Biochemist: The target is a resolvase HTH domain-containing protein from Acinetobacter.

Target sequence: MSGQPVPLEKLFKQMAETMQAEQNKFDQAVYQSASPTQKKRMLQNCYDNGIKVPDISKKTGVPESTIYSKIKTRGKK

Starting nanobody, numbered sequentially along the chain: QVQLVESGGGLVQAGGSLRLSCAASGRDISDFMMGWFRQAPGKEREFVAAITGGDGSTYYADSVKGRFTISRDNAKNTVYLQMNSLKPEDTAVYYCAARDTFSGKEPAPSLVYWGQGTQVTVSS

Predicted starting complex, target first:
Amino acid sequence: MSGQPVPLEKLFKQMAETMQAEQNKFDQAVYQSASPTQKKRMLQNCYDNGIKVPDISKKTGVPESTIYSKIKTRGKK
Amino acid sequence: QVQLVESGGGLVQAGGSLRLSCAASGRDISDFMMGWFRQAPGKEREFVAAITGGDGSTYYADSVKGRFTISRDNAKNTVYLQMNSLKPEDTAVYYCAARDTFSGKEPAPSLVYWGQGTQVTVSS
Repeated sequence: MSGQPVPLEKLFKQMAETMQAEQNKFDQAVYQSASPTQKKRMLQNCYDNGIKVPDISKKTGVPESTIYSKIKTRGKK
Repeated sequence: QVQLVESGGGLVQAGGSLRLSCAASGRDISDFMMGWFRQAPGKEREFVAAITGGDGSTYYADSVKGRFTISRDNAKNTVYLQMNSLKPEDTAVYYCAARDTFSGKEPAPSLVYWGQGTQVTVSS
């Protein structure tokens, strides 16, 4: 092969992205069904467990600015 | 590495009730957010209900709130969907799903586990 990333490597990357997208669709559906109180608790739990806010945004479909407005962050003033 | 088998589907008249069961094997349901989804012919699969493995918090689609109840029995490793006041619009194949932790890291490459589905048909 010519030394560029070949179809096999691209196939593995696409498979990992597909698994993540399926997981995100599941998580978004659960988040959207939650009450306002449950939504806030779900976001806080994700943050407290070490999920980065950009990844919480992908997981829930919620803009990062909205996430920051709903959670309490630690260690920053 | 978790296998899900749904049961309890069938034909029922509008206003009737059914209870679906989802028996899990391979891992404890307490490790997952467990859920029910449904798919009617020609429609996308839609969320119905979910229950967390930890504190047992429940979540419902607006279309089923007050009529459907999700519950679990950790000793039997089984999740239930009690469906009351059934409507023809509830006709669908119902799928049990297991999602590793919602708010934790993903330990396995298979991200969502699905059962094979059970048919629910509500006649008028």

Structural biologist: All the structures and binding outcomes here are computational predictions, and none has been measured.

Biochemist: Does R99M, in CDR3, reduce binding to the target?

Structural biologist: Yes, the prediction is that it does. The parent's Arg99 lies against the target's Gln23 and Phe26 and forms a salt bridge with Asp27, despite the nearby positive charge of target Lys59. The mutant has no reliable pose, perhaps because neutral methionine cannot pair with Asp27.

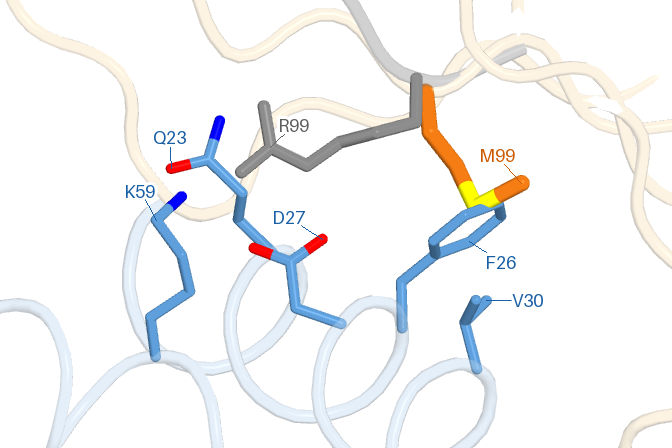
R99M laid onto the parent's pose, with the old side chain gray, the new one orange, and target Gln23, Phe26, Asp27 and Lys59 blue. Here and below, any dashes link polar atoms that lie close in one sampled model; a bond that most other predictions lack is treated as absent in the text.

Biochemist: How would you tag Y59Q, in CDR2: better, worse or tie?

Structural biologist: Worse, as modelled. The binder's Tyr59 rests on the target's Val30, Ala34, Gln38 and Met42, a largely nonpolar patch. Glutamine probably covers it poorly, and no dependable complex emerges.

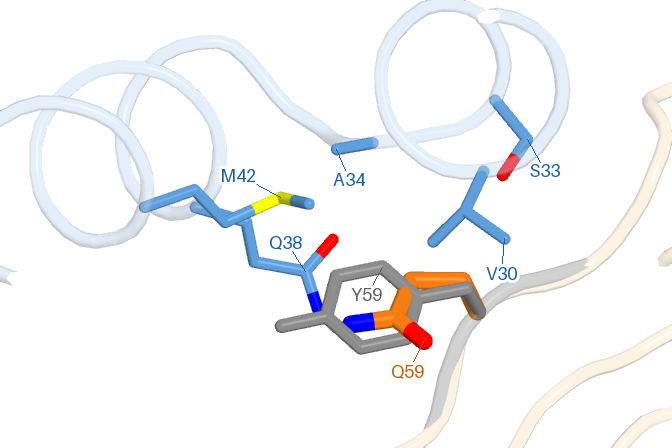
Y59Q laid onto the parent's pose, near target Val30, Ala34, Gln38 and Met42.

Biochemist: Is T101S bad news for binding?

Structural biologist: Neither good nor bad, by prediction, so the parent stays. Neither side chain keeps steady contact from this CDR3 position. Nearby, the binder's Arg99 gains packing on target Asp27, while its Phe102 loses packing on target Lys59 and its Ser103 loses a backbone hydrogen bond to target Asn49.

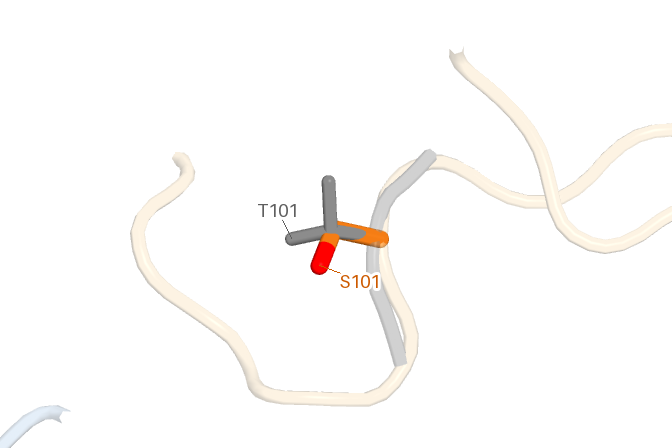
T101S, with no target residue close enough to draw.

Biochemist: Suppose I claim that S57K binds better than the parent. Do you agree?

Structural biologist: I disagree; it is predicted to bind worse. Ser57 in CDR2 only grazes the target's Arg41. Lysine would bring another positive charge there, which may explain why the mutant finds no convincing pose.

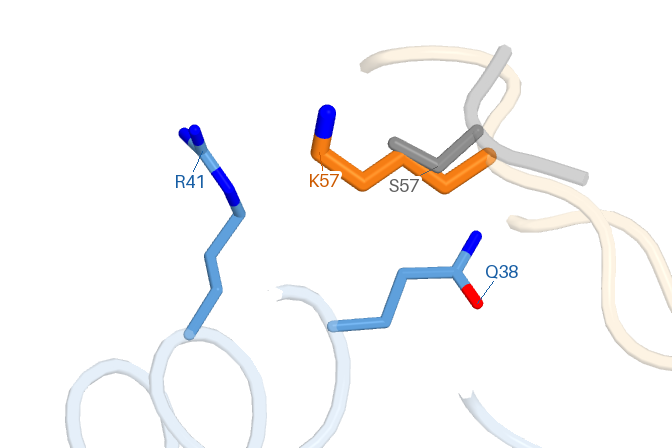
S57K beside target Gln38 and Arg41.

Biochemist: What would you expect M33I to do to binding strength?

Structural biologist: Probably weaken it. Met33 in CDR1 nestles against the target's Phe26 and Val30, and with isoleucine the placement becomes uncertain. Both are hydrophobic, so I suspect the flexible, unbranched shape of methionine matters.

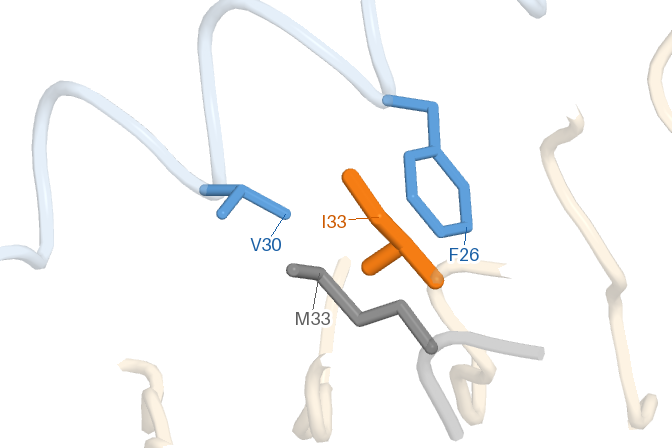
M33I beside target Phe26 and Val30.

Biochemist: Does Y59S reduce binding?

Structural biologist: Yes, it is predicted to, and no trustworthy pose remains. Serine is presumably too small to replace the ring over the target's Val30, Ala34 and Met42.

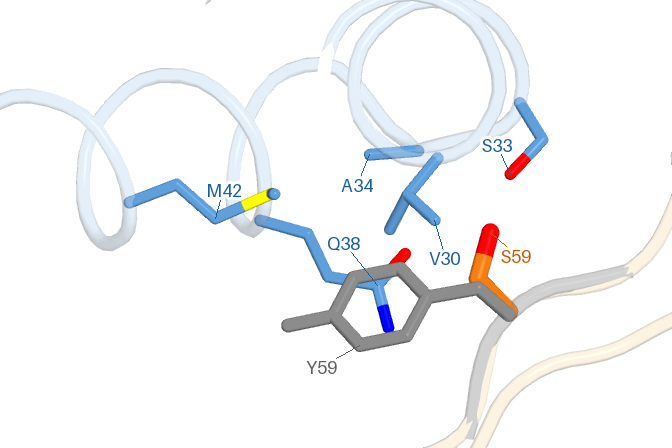
Y59S laid onto the parent's pose, near target Val30, Ala34, Gln38 and Met42.

Biochemist: Better, worse or tie for R99K with G104L, both in CDR3?

Structural biologist: Worse, in the prediction, with no reliable complex. Lysine keeps the charge that pairs with target Asp27, while leucine adds bulk where the binder's Gly104 skims target Asn49 and Ile51. Either mutation, or the combination, could be responsible.

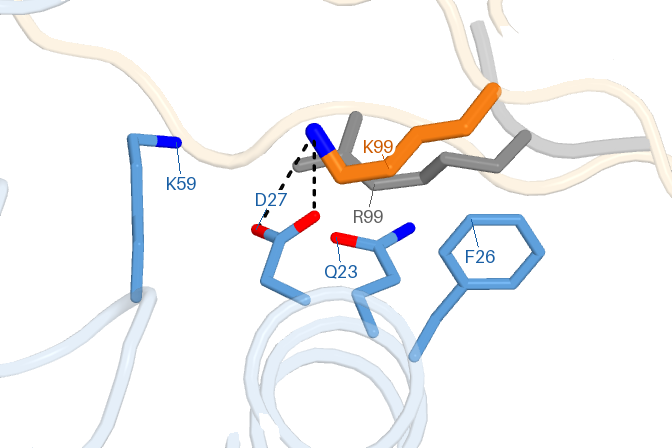
R99K beside target Gln23, Phe26, Asp27 and Lys59.

Biochemist: Is R99H with P109I bad news?

Structural biologist: Yes, predicted bad news, and the pose is unresolved. Histidine is shorter than arginine and mostly neutral, so it may fail to pair with target Asp27. But the binder's Pro109, which brushes target Met19 from CDR3, changes too, so I cannot assign the blame.

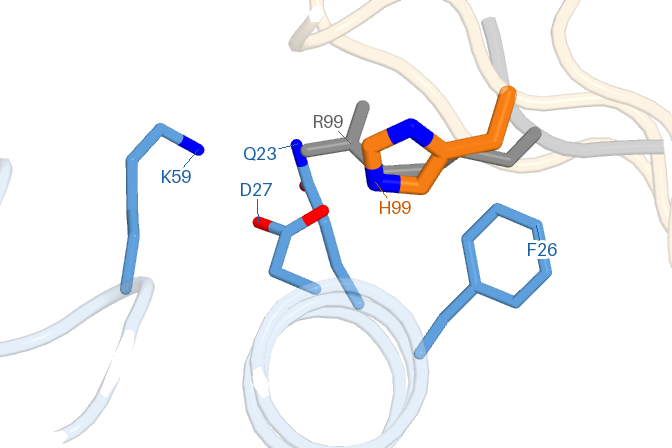
R99H beside target Gln23, Phe26, Asp27 and Lys59.

Biochemist: My claim is that R99K with D100I beats the parent. Agree or disagree?

Structural biologist: Agree, it is predicted to bind better, and it becomes the parent. Lys99 preserves arginine's contacts, including the salt bridge, and also packs against target Asp27. The binder's Phe102 gains contact with target Tyr31. Position 100 has no lasting contact before or after, so any effect there is probably indirect. Neither mutation earns the credit alone, though lysine is evidently tolerated at 99.

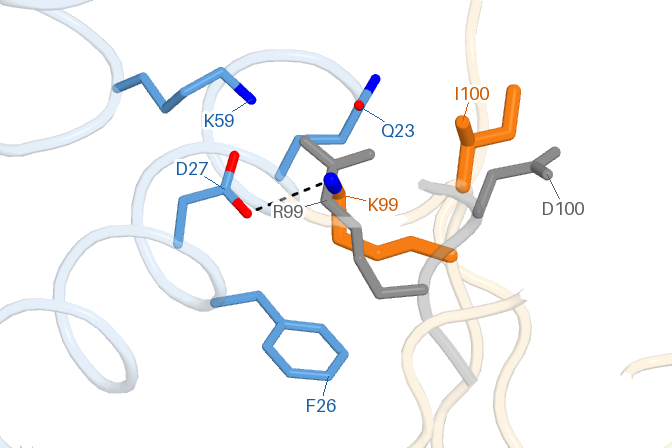
R99K and D100I, with target Gln23, Phe26, Asp27 and Lys59.

Biochemist: What do you expect from L111R, in CDR3?

Structural biologist: Probably stronger binding, and it is carried forward. Arginine leans on the target's Met19 as leucine does, plausibly through its hydrocarbon stem. Meanwhile, the binder's Glu106 loses a salt bridge to target Lys59. These contacts do not explain the gain.

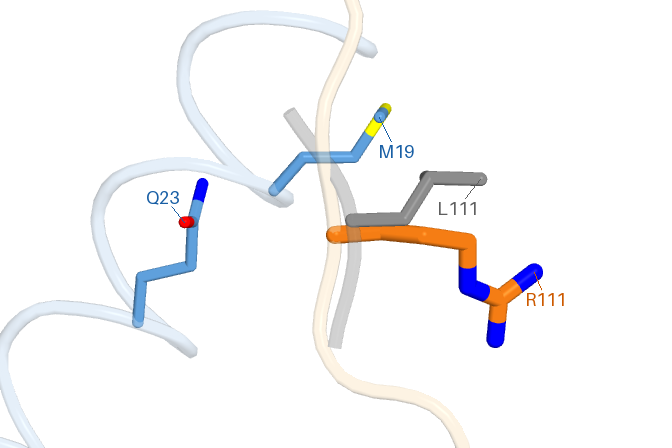
L111R beside target Met19 and Gln23.

Biochemist: Does S57D with Y59F reduce binding?

Structural biologist: No, it increases predicted binding, giving a new parent. Where serine hardly reaches the target's Gln38 and Arg41, Asp57 forms a salt bridge with Arg41. Phe59 covers the same patch as tyrosine, so the hydroxyl looks dispensable. Charge pairing would fit the setback with lysine at 57, but these mutations come together, so their contributions cannot be separated.

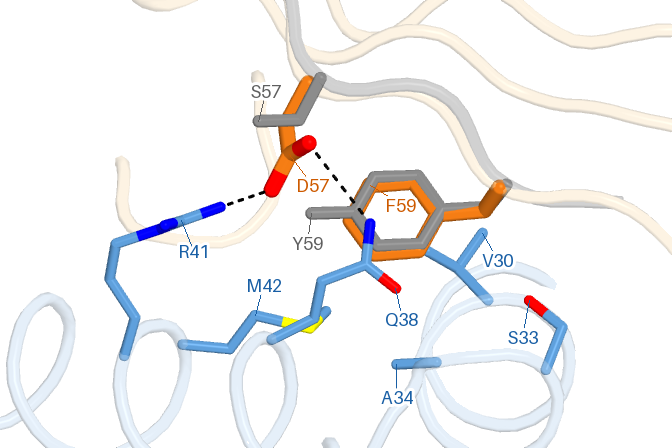
S57D and Y59F, with target Val30, Ala34, Gln38, Arg41 and Met42.

Biochemist: Which tag does F102R get: better, worse or tie?

Structural biologist: Worse, by a large predicted margin. Phe102 in CDR3 sits among the target's Asp27, Tyr31, Met42, Cys46, Lys59 and Thr60, with a backbone hydrogen bond to Lys59. Arginine holds no steady contact. The binder's Ser103 also loses its packing on target Asn45 and Cys46 and its backbone hydrogen bond to Asn49, suggesting that the ring anchors this stretch of loop.

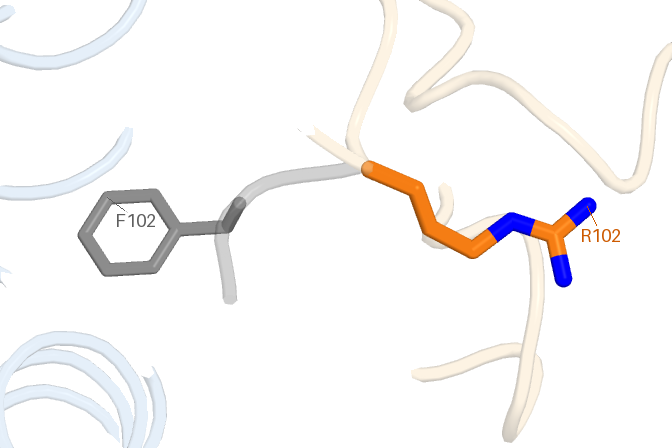
F102R, with the parent laid onto the mutant's pose and no target residue close enough to draw.

Biochemist: Is F102I with G104L bad news?

Structural biologist: Yes, very bad news in the prediction. Ile102 only brushes the target's Asp27, Ile51 and Lys59, and the binder's Ser103 loses the same contacts again. Leu104 does reach target Asn49 and Gly50, where glycine merely skims Ile51. Isoleucine may be a poor substitute for a flat ring, although Leu104 could also displace the loop.

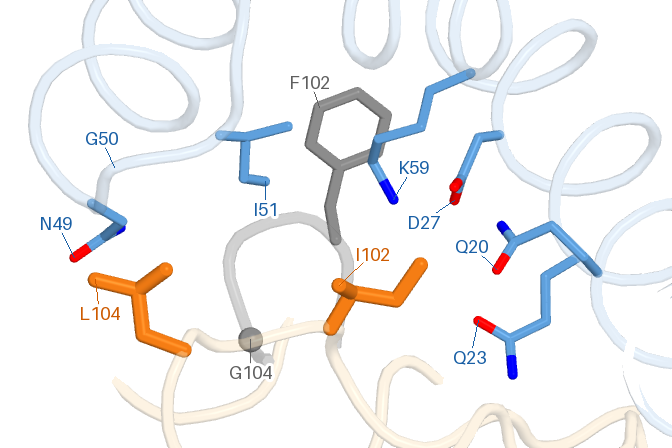
F102I and G104L, with the parent laid onto the mutant's pose, near target Asp27, Asn49, Gly50, Ile51 and Lys59.

Biochemist: I claim P109G is a better binder than the parent. Do you agree?

Structural biologist: I agree, it is computed to bind better, and it takes over as parent. Glycine, like proline, scarcely meets target Met19. However, the binder's Glu106 gains a hydrogen bond to target Gln20, while its Ser110 loses one to target Gln23. A freer backbone may let CDR3 settle more comfortably, though that exchange alone does not establish why.

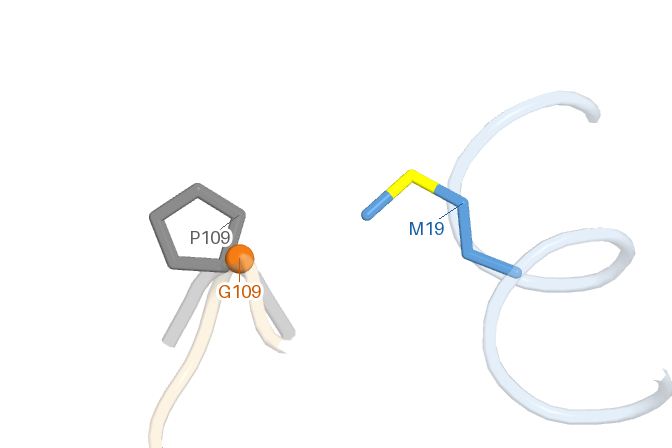
P109G beside target Met19.

Biochemist: What should G35L, in CDR1, do to binding?

Structural biologist: Probably weaken it greatly. Gly35 lies just within reach of target Phe26, whereas leucine grazes Val30. The binder's Met33 and Ala97 both lose Phe26, and its Asp57 loses a hydrogen bond to target Gln38, although its Trp114 now meets Phe26. I infer that glycine leaves room for the target's ring and leucine crowds it out.

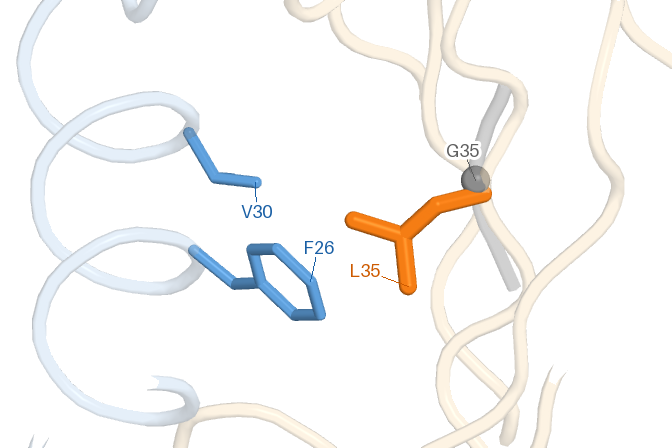
G35L beside target Phe26 and Val30.

Biochemist: Does F59R reduce binding?

Structural biologist: Yes, sharply, according to the prediction, and no credible pose survives. A charged group probably suits the patch around target Val30, Ala34 and Met42 badly. As with glutamine and serine, removing the aromatic ring is costly.

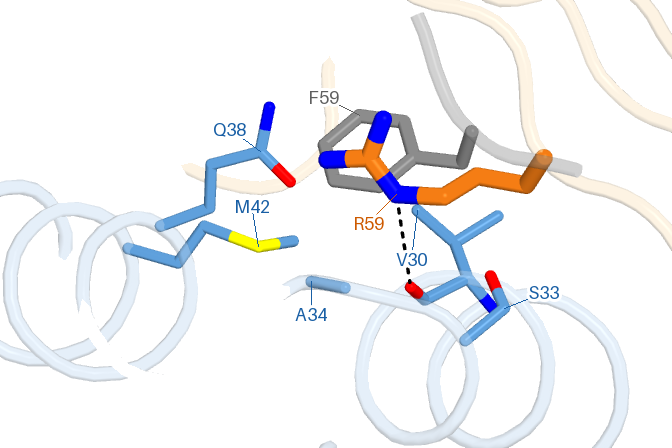
F59R beside target Val30, Ala34, Gln38 and Met42.

Biochemist: Better, worse or tie for F102A?

Structural biologist: Far worse, as modelled. Alanine keeps only faint contact with the target's Asp27, Cys46 and Lys59. The binder's Ser103 also comes away from target Asn45, and its Lys105 from target Gly50. Since no charge is introduced, losing the ring's bulk seems enough to loosen the loop.

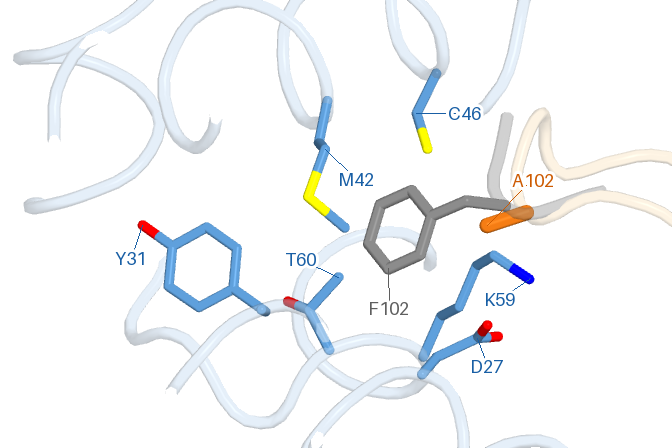
F102A among target Asp27, Tyr31, Met42, Cys46, Lys59 and Thr60.

Biochemist: Which design is best overall?

Structural biologist: The one carrying S57D, Y59F, R99K, D100I, P109G and L111R. It is predicted to bind far better than the start, with a confidently modelled interface.

Final sequence: QVQLVESGGGLVQAGGSLRLSCAASGRDISDFMMGWFRQAPGKEREFVAAITGGDGDTFYADSVKGRFTISRDNAKNTVYLQMNSLKPEDTAVYYCAAKITFSGKEPAGSRVYWGQGTQVTVSS

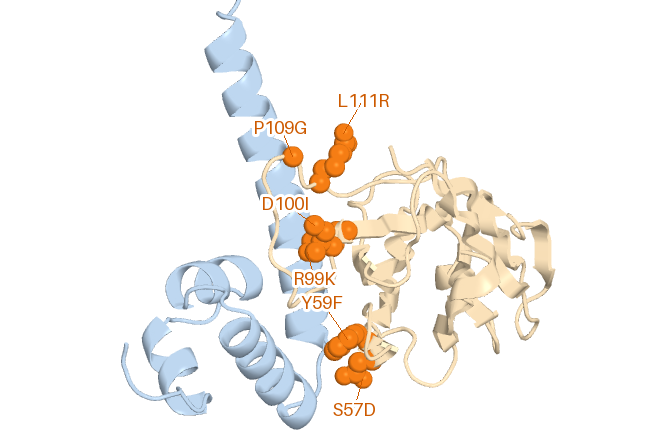
The whole final complex, with the target pale blue, the binder pale orange and side chains that differ from the start as orange spheres.

Biochemist: So what does this target want from a binder?

Structural biologist: The predictions favor nonpolar packing on a mostly helical surface, supported by matching charges. The binder's Met33, Phe37, Phe47, Ala97 and Val112 surround the target's Phe26 and Val30, with Gly35 apparently leaving room. They favor an aromatic ring at binder position 59, over target Val30, Ala34 and Met42, and phenylalanine at 102, against target Tyr31, Met42 and Cys46, where it seems to hold the binder's Ser103 near target Asn49.

For charge, they favor lysine or arginine at 99 facing target Asp27, and probably aspartate at 57 facing target Arg41. Glycine at 109 and arginine at 111 also help, for less clear reasons.

They argue against lysine at 57, isoleucine at 33, bulk at 35, losing the positive charge at 99, and exchanging either ring at 59 or 102 for a small, polar or charged side chain. Leucine at 104 is suspect too, though it never appears alone.